# Side chain by side chain along a minibinder interface

The target is the MPN domain of AMSH-like ubiquitin thioesterase 3 from Arabidopsis thaliana.

Target sequence: LHVPVRIMDDFLRLARSNTERNLETCGVLAGSLKNRVFHITTLIIPKQESTSDSCQTLNEEEIFEVQDRLSLFPLGWIHTHPTQTCFMSSVDLHTHYSYQIMLPEAVAIVMAPTDESTPHGIFHLSDPSGV

Starting minibinder sequence: QLEFFFQRKGFLIIIVYDLDTGDMTVIFFANGASPESVERLFRELIREYGGRADIELYDDKIVIRIRN

The two are predicted to dock like this:
Amino acid sequence: LHVPVRIMDDFLRLARSNTERNLETCGVLAGSLKNRVFHITTLIIPKQESTSDSCQTLNEEEIFEVQDRLSLFPLGWIHTHPTQTCFMSSVDLHTHYSYQIMLPEAVAIVMAPTDESTPHGIFHLSDPSGV
Amino acid sequence: QLEFFFQRKGFLIIIVYDLDTGDMTVIFFANGASPESVERLFRELIREYGGRADIELYDDKIVIRIRN
Repeated sequence: LHVPVRIMDDFLRLARSNTERNLETCGVLAGSLKNRVFHITTLIIPKQESTSDSCQTLNEEEIFEVQDRLSLFPLGWIHTHPTQTCFMSSVDLHTHYSYQIMLPEAVAIVMAPTDESTPHGIFHLSDPSGV
Repeated sequence: QLEFFFQRKGFLIIIVYDLDTGDMTVIFFANGASPESVERLFRELIREYGGRADIELYDDKIVIRIRN
């Protein structure tokens, strides 16, 4: 799985208004398969409802339609922790697990801009330790 | 910036961001919106973005392509 370096800066820039208001932002990581390697090429950011420690999409069916129309694979998800540290909560783990069931290579990206030691992380659940 | 698009009541909205180019496509789905509401939104978007983006009206959606 190829993760473009620009994704972190770009997502934070797109999410700036929410982050400044202590609201999470989330999106879907999407892309294509090239030479047997999945490449993240696209961020899909649907209209969503956010709080300081959650976000929920409002149009999941339309997300699948857009991905299908553009021939994009769902490769994971990305979200921000505006003031929390860089970690995956139990809710975050359950969300990511649904992506990883559909695609074992799927990843979760957490952006925690106020976490001085770990401002971002890329997470992938291992087999027995993913619980 | 995302807030500007997401504030539109009555529309389902998806933003597609191309990580290679930085181009952004905003899709306003006319899911349940009246034809008058869709036309009004289309005219507002042309007024706000007409010189900076390609704006297309379809039977079931409005698509804005903002190039980086």

All structures and changes in binding described here are computed predictions, and none has been checked by experiment.

## The first strand and its neighbors

The first candidate, Leu2Trp/Ile15Val/Leu19Trp, is predicted to bind worse than the starting design. Binder Leu19, in the loop after the first strand, normally nestles among target residues including Pro4, Ile7 and Leu43. Tryptophan instead lies against target His2, Val3, Pro4 and His39, and the binder docks differently. Its Trp2 still meets target Leu14, but strand residue 15 switches backbone partners from target Ile45 to Leu43. Trp19 may be too bulky for the leucine's site, though its effect is not isolated.

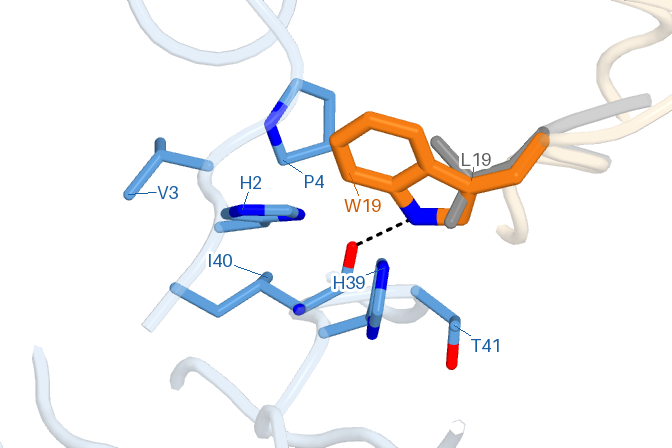
Leu19Trp near target His2, Val3, Pro4 and His39, with the old binder laid onto the new pose, the old side chain gray, the new one orange and target residues blue. In every panel, a dashed line is a polar contact in that particular model; the text follows the consensus of the predictions, so the two can differ.

Glu3Ala/Asp20Glu leaves predicted binding about the same. In the binder's first helix, Glu3 gives up a hydrogen bond to target Ser17 and a salt bridge to Arg21, while binder loop residue 20 loses a backbone hydrogen bond with target Arg6. These polar contacts seem dispensable here, perhaps because water competes for them. The parent sequence, meaning the best design so far, stays unchanged.

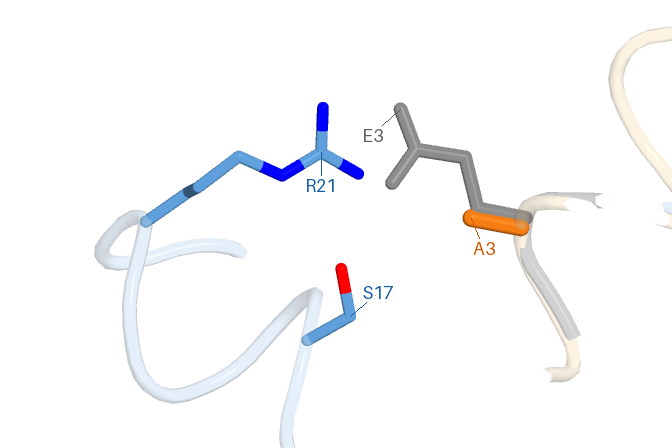
Glu3Ala beside target Ser17 and Arg21.

The predicted effect of Glu3Asp/Leu12Trp/Asp18Ser is neutral, and it is not adopted. The binder's shorter Asp3 still reaches target Ser17 and Arg21, and Ser18 only grazes target Thr41, as aspartate did. In the loop before the strand, Trp12 adds target Leu58 to its neighbors Asn59 and Glu62, but binder Ile13 and Ile14 lose their contacts with Asn59. The gains and losses may cancel.

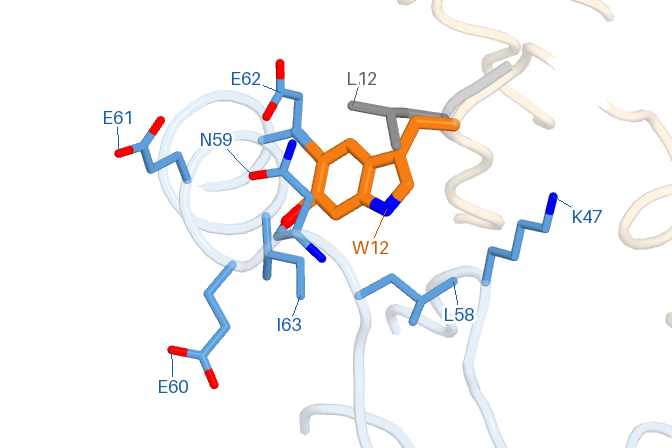
Leu12Trp with target Lys47 and the stretch from Leu58 to Ile63.

Tyr17Ala/Thr21Arg is predicted to impair binding and is dropped. On the binder's strand, Tyr17 rests against target Asp10, Leu14 and Leu43 and hydrogen-bonds to Asp10 and Arg13. Alanine keeps only the backbone pairing with Leu43, and nearby binder Leu19 loses some packing. Binder loop residue 21 has little contact before or after, so removing the tyrosine's ring and hydroxyl is the likelier cause.

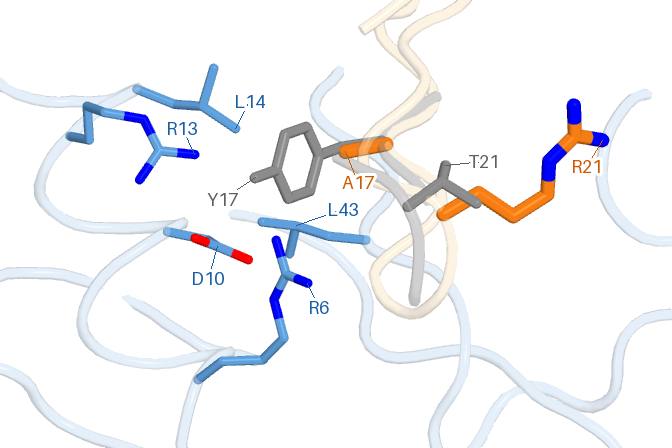
Tyr17Ala/Thr21Arg with target Arg6, Asp10, Arg13, Leu14 and Leu43.

## Around target Glu65, Ile45 and Lys47

Gln1Ser/Lys61Arg is predicted to improve binding. Binder residue 1 makes no steady contact in either form. On the binder's fourth strand, Lys61 sits near the like charge of target Arg69. Arginine has the same neighbor but also forms a salt bridge with target Glu65, plausibly thanks to its longer reach and broad charged tip. That bridge may explain the gain, and both mutations enter the parent sequence.

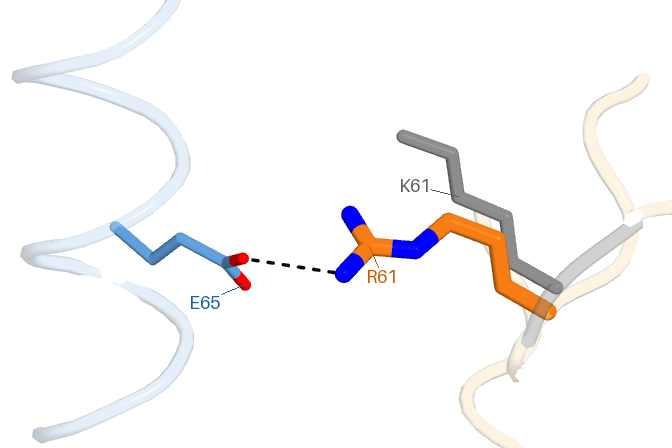
Lys61Arg beside target Glu65.

Phe6Gly/Ile14Leu/Ile15Val is expected to be a weaker binder than this new parent and is set aside. Binder Phe6 reaches from the first helix across target Ile45, Pro46 and Lys47, contacts that glycine cannot replace. On the binder's strand, Leu14 trades target Pro46 and Val66 for Ile44, while Val15 keeps its backbone bond to Ile45. Lost packing and glycine's tendency to loosen helices could both contribute.

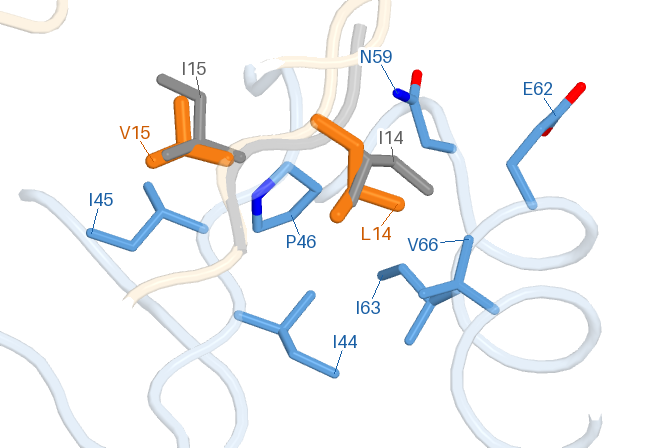
Ile14Leu/Ile15Val with target Ile44, Ile45, Pro46, Glu62, Ile63 and Val66.

With Phe6Met/Arg8Ser, predicted binding is essentially unchanged, and the parent stays. Binder Met6 covers the same target residues as phenylalanine, though without its backbone hydrogen bond to Lys47. Binder loop residue 8 keeps its own backbone bond to that lysine. A flexible hydrophobic side chain can apparently stand in for the ring.

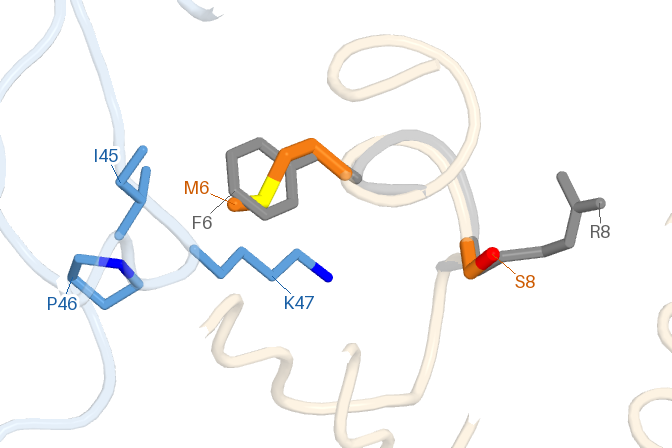
Phe6Met/Arg8Ser with target Ile45, Pro46 and Lys47.

For Phe6Arg/Tyr17Glu, the predicted effect is strongly negative, and neither mutation is kept. Binder Arg6 leaves the patch around target Ile45 and only brushes Leu14 and Ser17. Binder Glu17 gains a salt bridge to target Arg6, but lies near the negative Asp10 and shifts its backbone pairing from Leu43 to Thr41. Charged groups seem poor substitutes for rings that cover nonpolar surface, even when one finds an opposite charge.

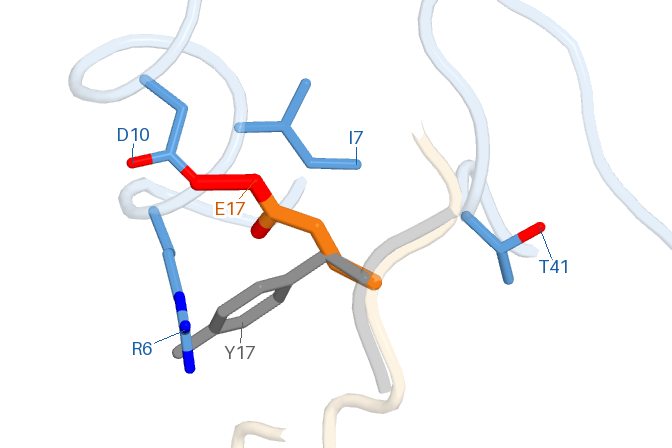
Tyr17Glu near target Arg6, Ile7, Asp10 and Thr41, with the old binder laid onto the new pose.

## Where the binder's helix and strand meet the target

Leu2Val/Leu12Pro/Ile13Thr is predicted to bind better and becomes the parent sequence. In the binder's helix, Val2 keeps contact with target Leu14, adds a backbone hydrogen bond to it and also reaches Ile45. Binder Pro12 retains the leucine's neighbors, target Asn59 and Glu62, and may stiffen the approach to the strand. Thr13 stays paired with target Lys47 and gains a backbone hydrogen bond with Asn59. Smaller side chains may let the binder settle closer, but no single mutation can take the credit.

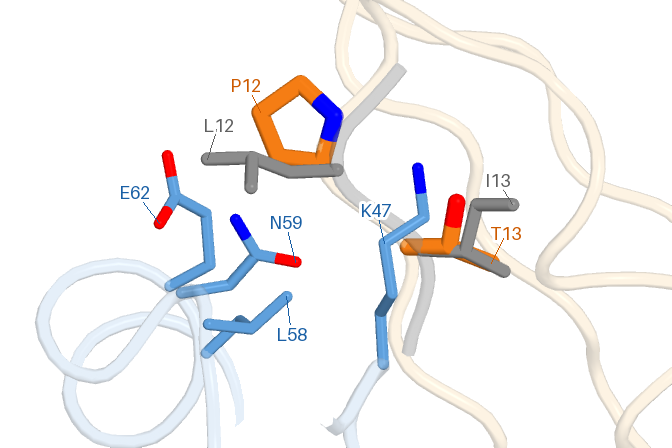
Leu12Pro/Ile13Thr with target Lys47, Leu58, Asn59 and Glu62.

Glu3Trp/Val16Glu is expected to be a much weaker binder and is discarded. Binder Trp3 loses the hydrogen bond to target Ser17 and finds no steady replacement. On the strand, Val16 leans against target Leu70, which glutamate hardly reaches. Placing a charge beside that leucine may be costly, and glutamate also suits a strand less well than valine does.

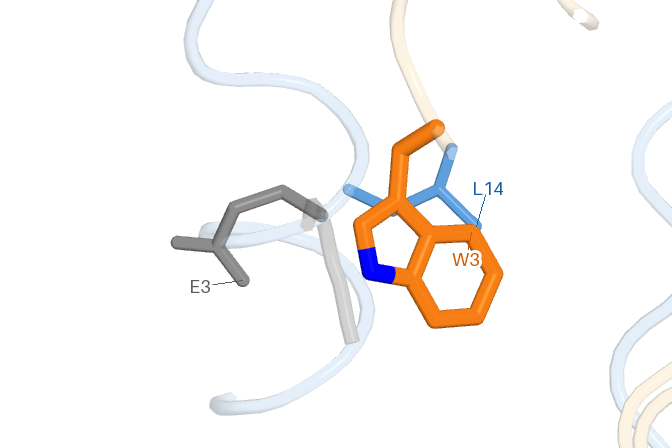
Glu3Trp near target Leu14, with the old binder laid onto the new pose.

Phe6Met/Ile14Met/Ile15Val is predicted to impair binding, so the parent stands. Binder Met6 again preserves the ring's contacts. Met14 exchanges target Pro46 for Ile44, Val15 keeps its backbone bond to target Ile45 but loses the packing, and binder Pro12 and Thr13 also shed contacts. Since Met6 was tolerated earlier, suspicion falls on replacing the isoleucines, whose shape may help seat the strand.

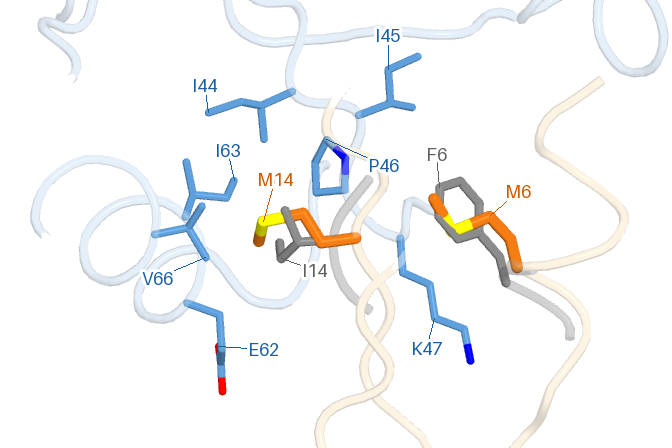
Phe6Met/Ile14Met with target Ile44 through Lys47, Glu62, Ile63 and Val66.

The predicted effect of Glu3Ala/Lys9Pro is negative, and it is not carried forward. Binder Ala3 loses target Ser17, and loop residue 9 loses its faint contact with target Lys47. Binder Gln7 now meets that lysine, but Phe6 comes away from target Ile45 and Pro46, and Val2 loses its backbone bond. Glu3Ala was part of a neutral candidate on an earlier parent, so proline may be distorting the loop, or Glu3 may matter more now.

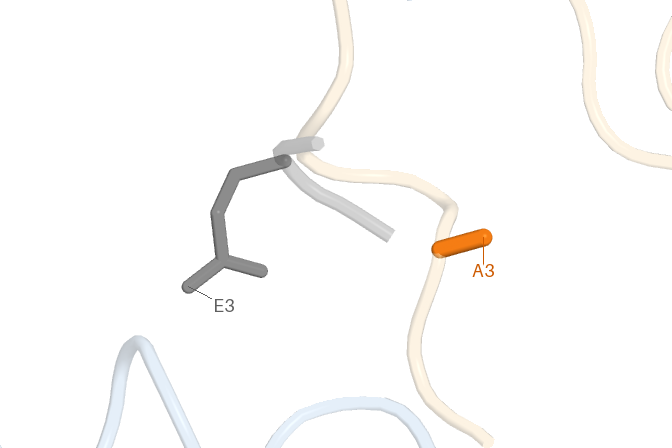
Glu3Ala with the old binder laid onto the new pose and no target residue close enough to draw.

## The flanking loops and the strand pairing

Phe11Leu/Leu19His/Arg61Gly is predicted to bind worse and is left behind. Binder loop residue 11 keeps its backbone hydrogen bond to target Lys47. The more polar His19 retains the leucine's backbone bonds, but gives up packing against target Thr42 and Leu43 while leaning on Arg6. Binder Gly61 loses the salt bridge to target Glu65. Either loss could account for the result.

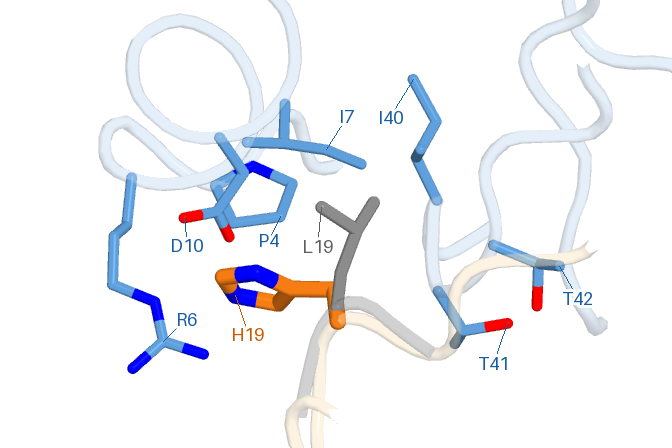
Leu19His among target Pro4, Arg6, Ile7, Thr41 and Thr42.

Glu3Ala/Arg8Tyr is predicted to impair binding severely and is rejected. In the parent, binder Glu3 hydrogen-bonds to target Ser17, and Arg8 makes a backbone bond with target Lys47. The candidate cannot be placed reliably on the target, so there are no new contacts to explain the drop.

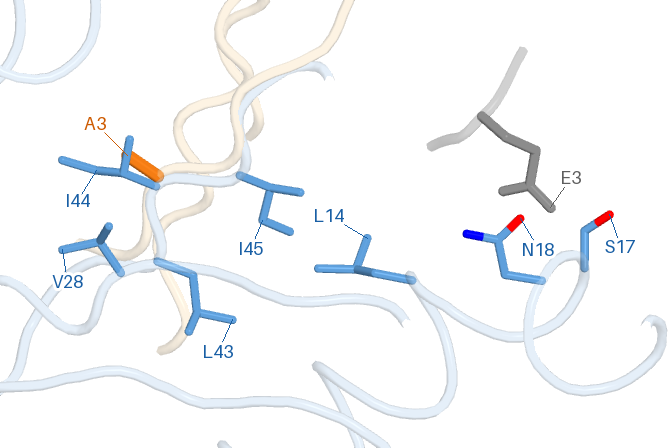
Glu3Ala with the variant laid onto the earlier design's pose, near target Leu14, Ser17, Asn18 and Ile45.

Leu19Tyr/Asp20Glu/Asn31Asp is expected to be a far weaker binder, and the parent is retained. Binder Tyr19 hydrogen-bonds to target Asp10 but loses Thr42 and Leu43. Glu20 swaps its backbone bond with target Arg6 for a salt bridge to Lys34, and binder loop residue 31 loses a glancing contact with target Glu62. The binder shifts, and its Val2 and Phe6 lose contacts too. The new polar bonds apparently cannot make up for the disturbed fit.

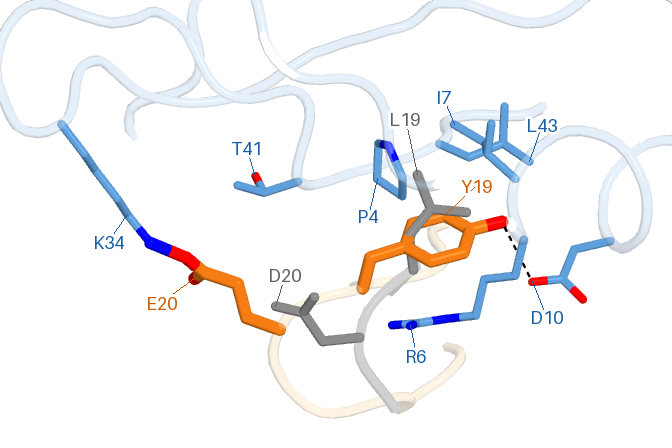
Leu19Tyr/Asp20Glu with target Arg6, Asp10, Lys34, Thr41 and Leu43.

Glu3Asn/Thr13Val/Val16Thr has a strongly negative predicted effect and is not kept. Binder Asn3 loses target Ser17, and Thr16 leaves target Leu70 to hydrogen-bond with Thr41 and Thr42. The strand slides by two residues: binder position 13 pairs with target Ile45 instead of Lys47, and position 15 with Leu43. Binder Phe6 also loses target Pro46 and Lys47. A polar residue at 16 may encourage this slip, though the mutations cannot be separated.

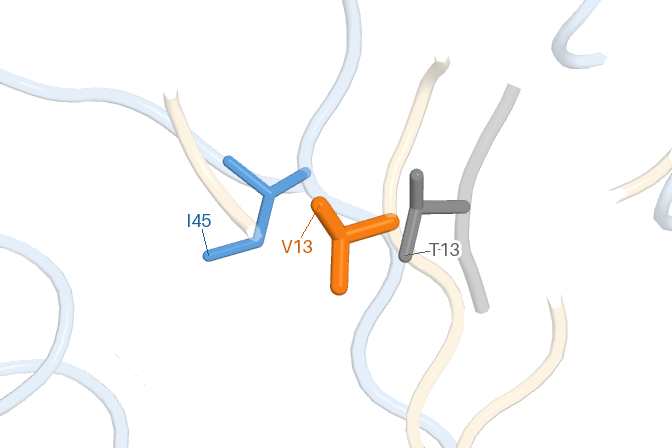
Thr13Val beside target Ile45, with the old binder laid onto the new pose.

## The interface as a whole

The best design combines Gln1Ser/Lys61Arg with Leu2Val/Leu12Pro/Ile13Thr and is predicted to bind far better than the starting design, with a confidently modelled interface.

Final sequence: SVEFFFQRKGFPTIIVYDLDTGDMTVIFFANGASPESVERLFRELIREYGGRADIELYDDRIVIRIRN

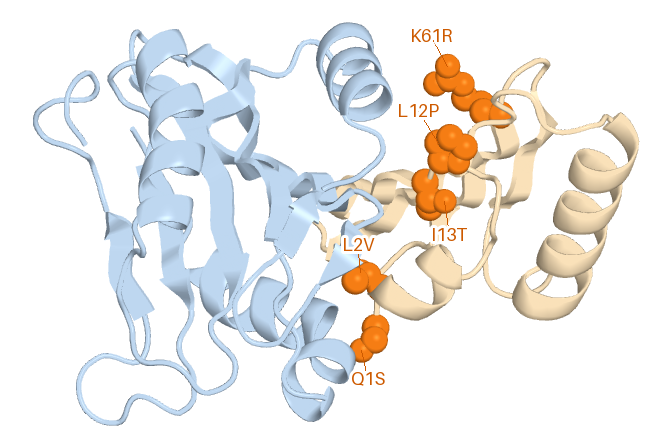
The final complex, with the target pale blue, the binder pale orange and side chains that differ from the start shown as orange spheres.

The predictions favor a binder strand whose residues 13, 15 and 17, followed by loop residue 19, pair backbone to backbone with target Lys47, Ile45, Leu43 and Thr41. Along it, they favor isoleucines at binder positions 14 and 15 and a nonpolar valine at 16, facing target Leu70. Tyrosine suits position 17, offering a ring to target Leu14 and Leu43 and a hydroxyl to Asp10 and Arg13. Leucine suits position 19, where every candidate carrying a ring fares worse.

Around that strand, the preferred binder has a sizable hydrophobic residue at 6, either phenylalanine or methionine, the compact combination of Val2, Pro12 and Thr13, and Arg61 within reach of target Glu65. Binder Glu3 appears replaceable in the starting design, but keeping it is the cautious choice in the final one.

The predictions disfavor candidates that strip or charge binder positions 6 and 17, make position 16 polar, or gain polar bonds while shifting the binder out of place. Because the mutations come in groups, these preferences are inferences, but together they favor preserving the strand pairing and the hydrophobic packing around it.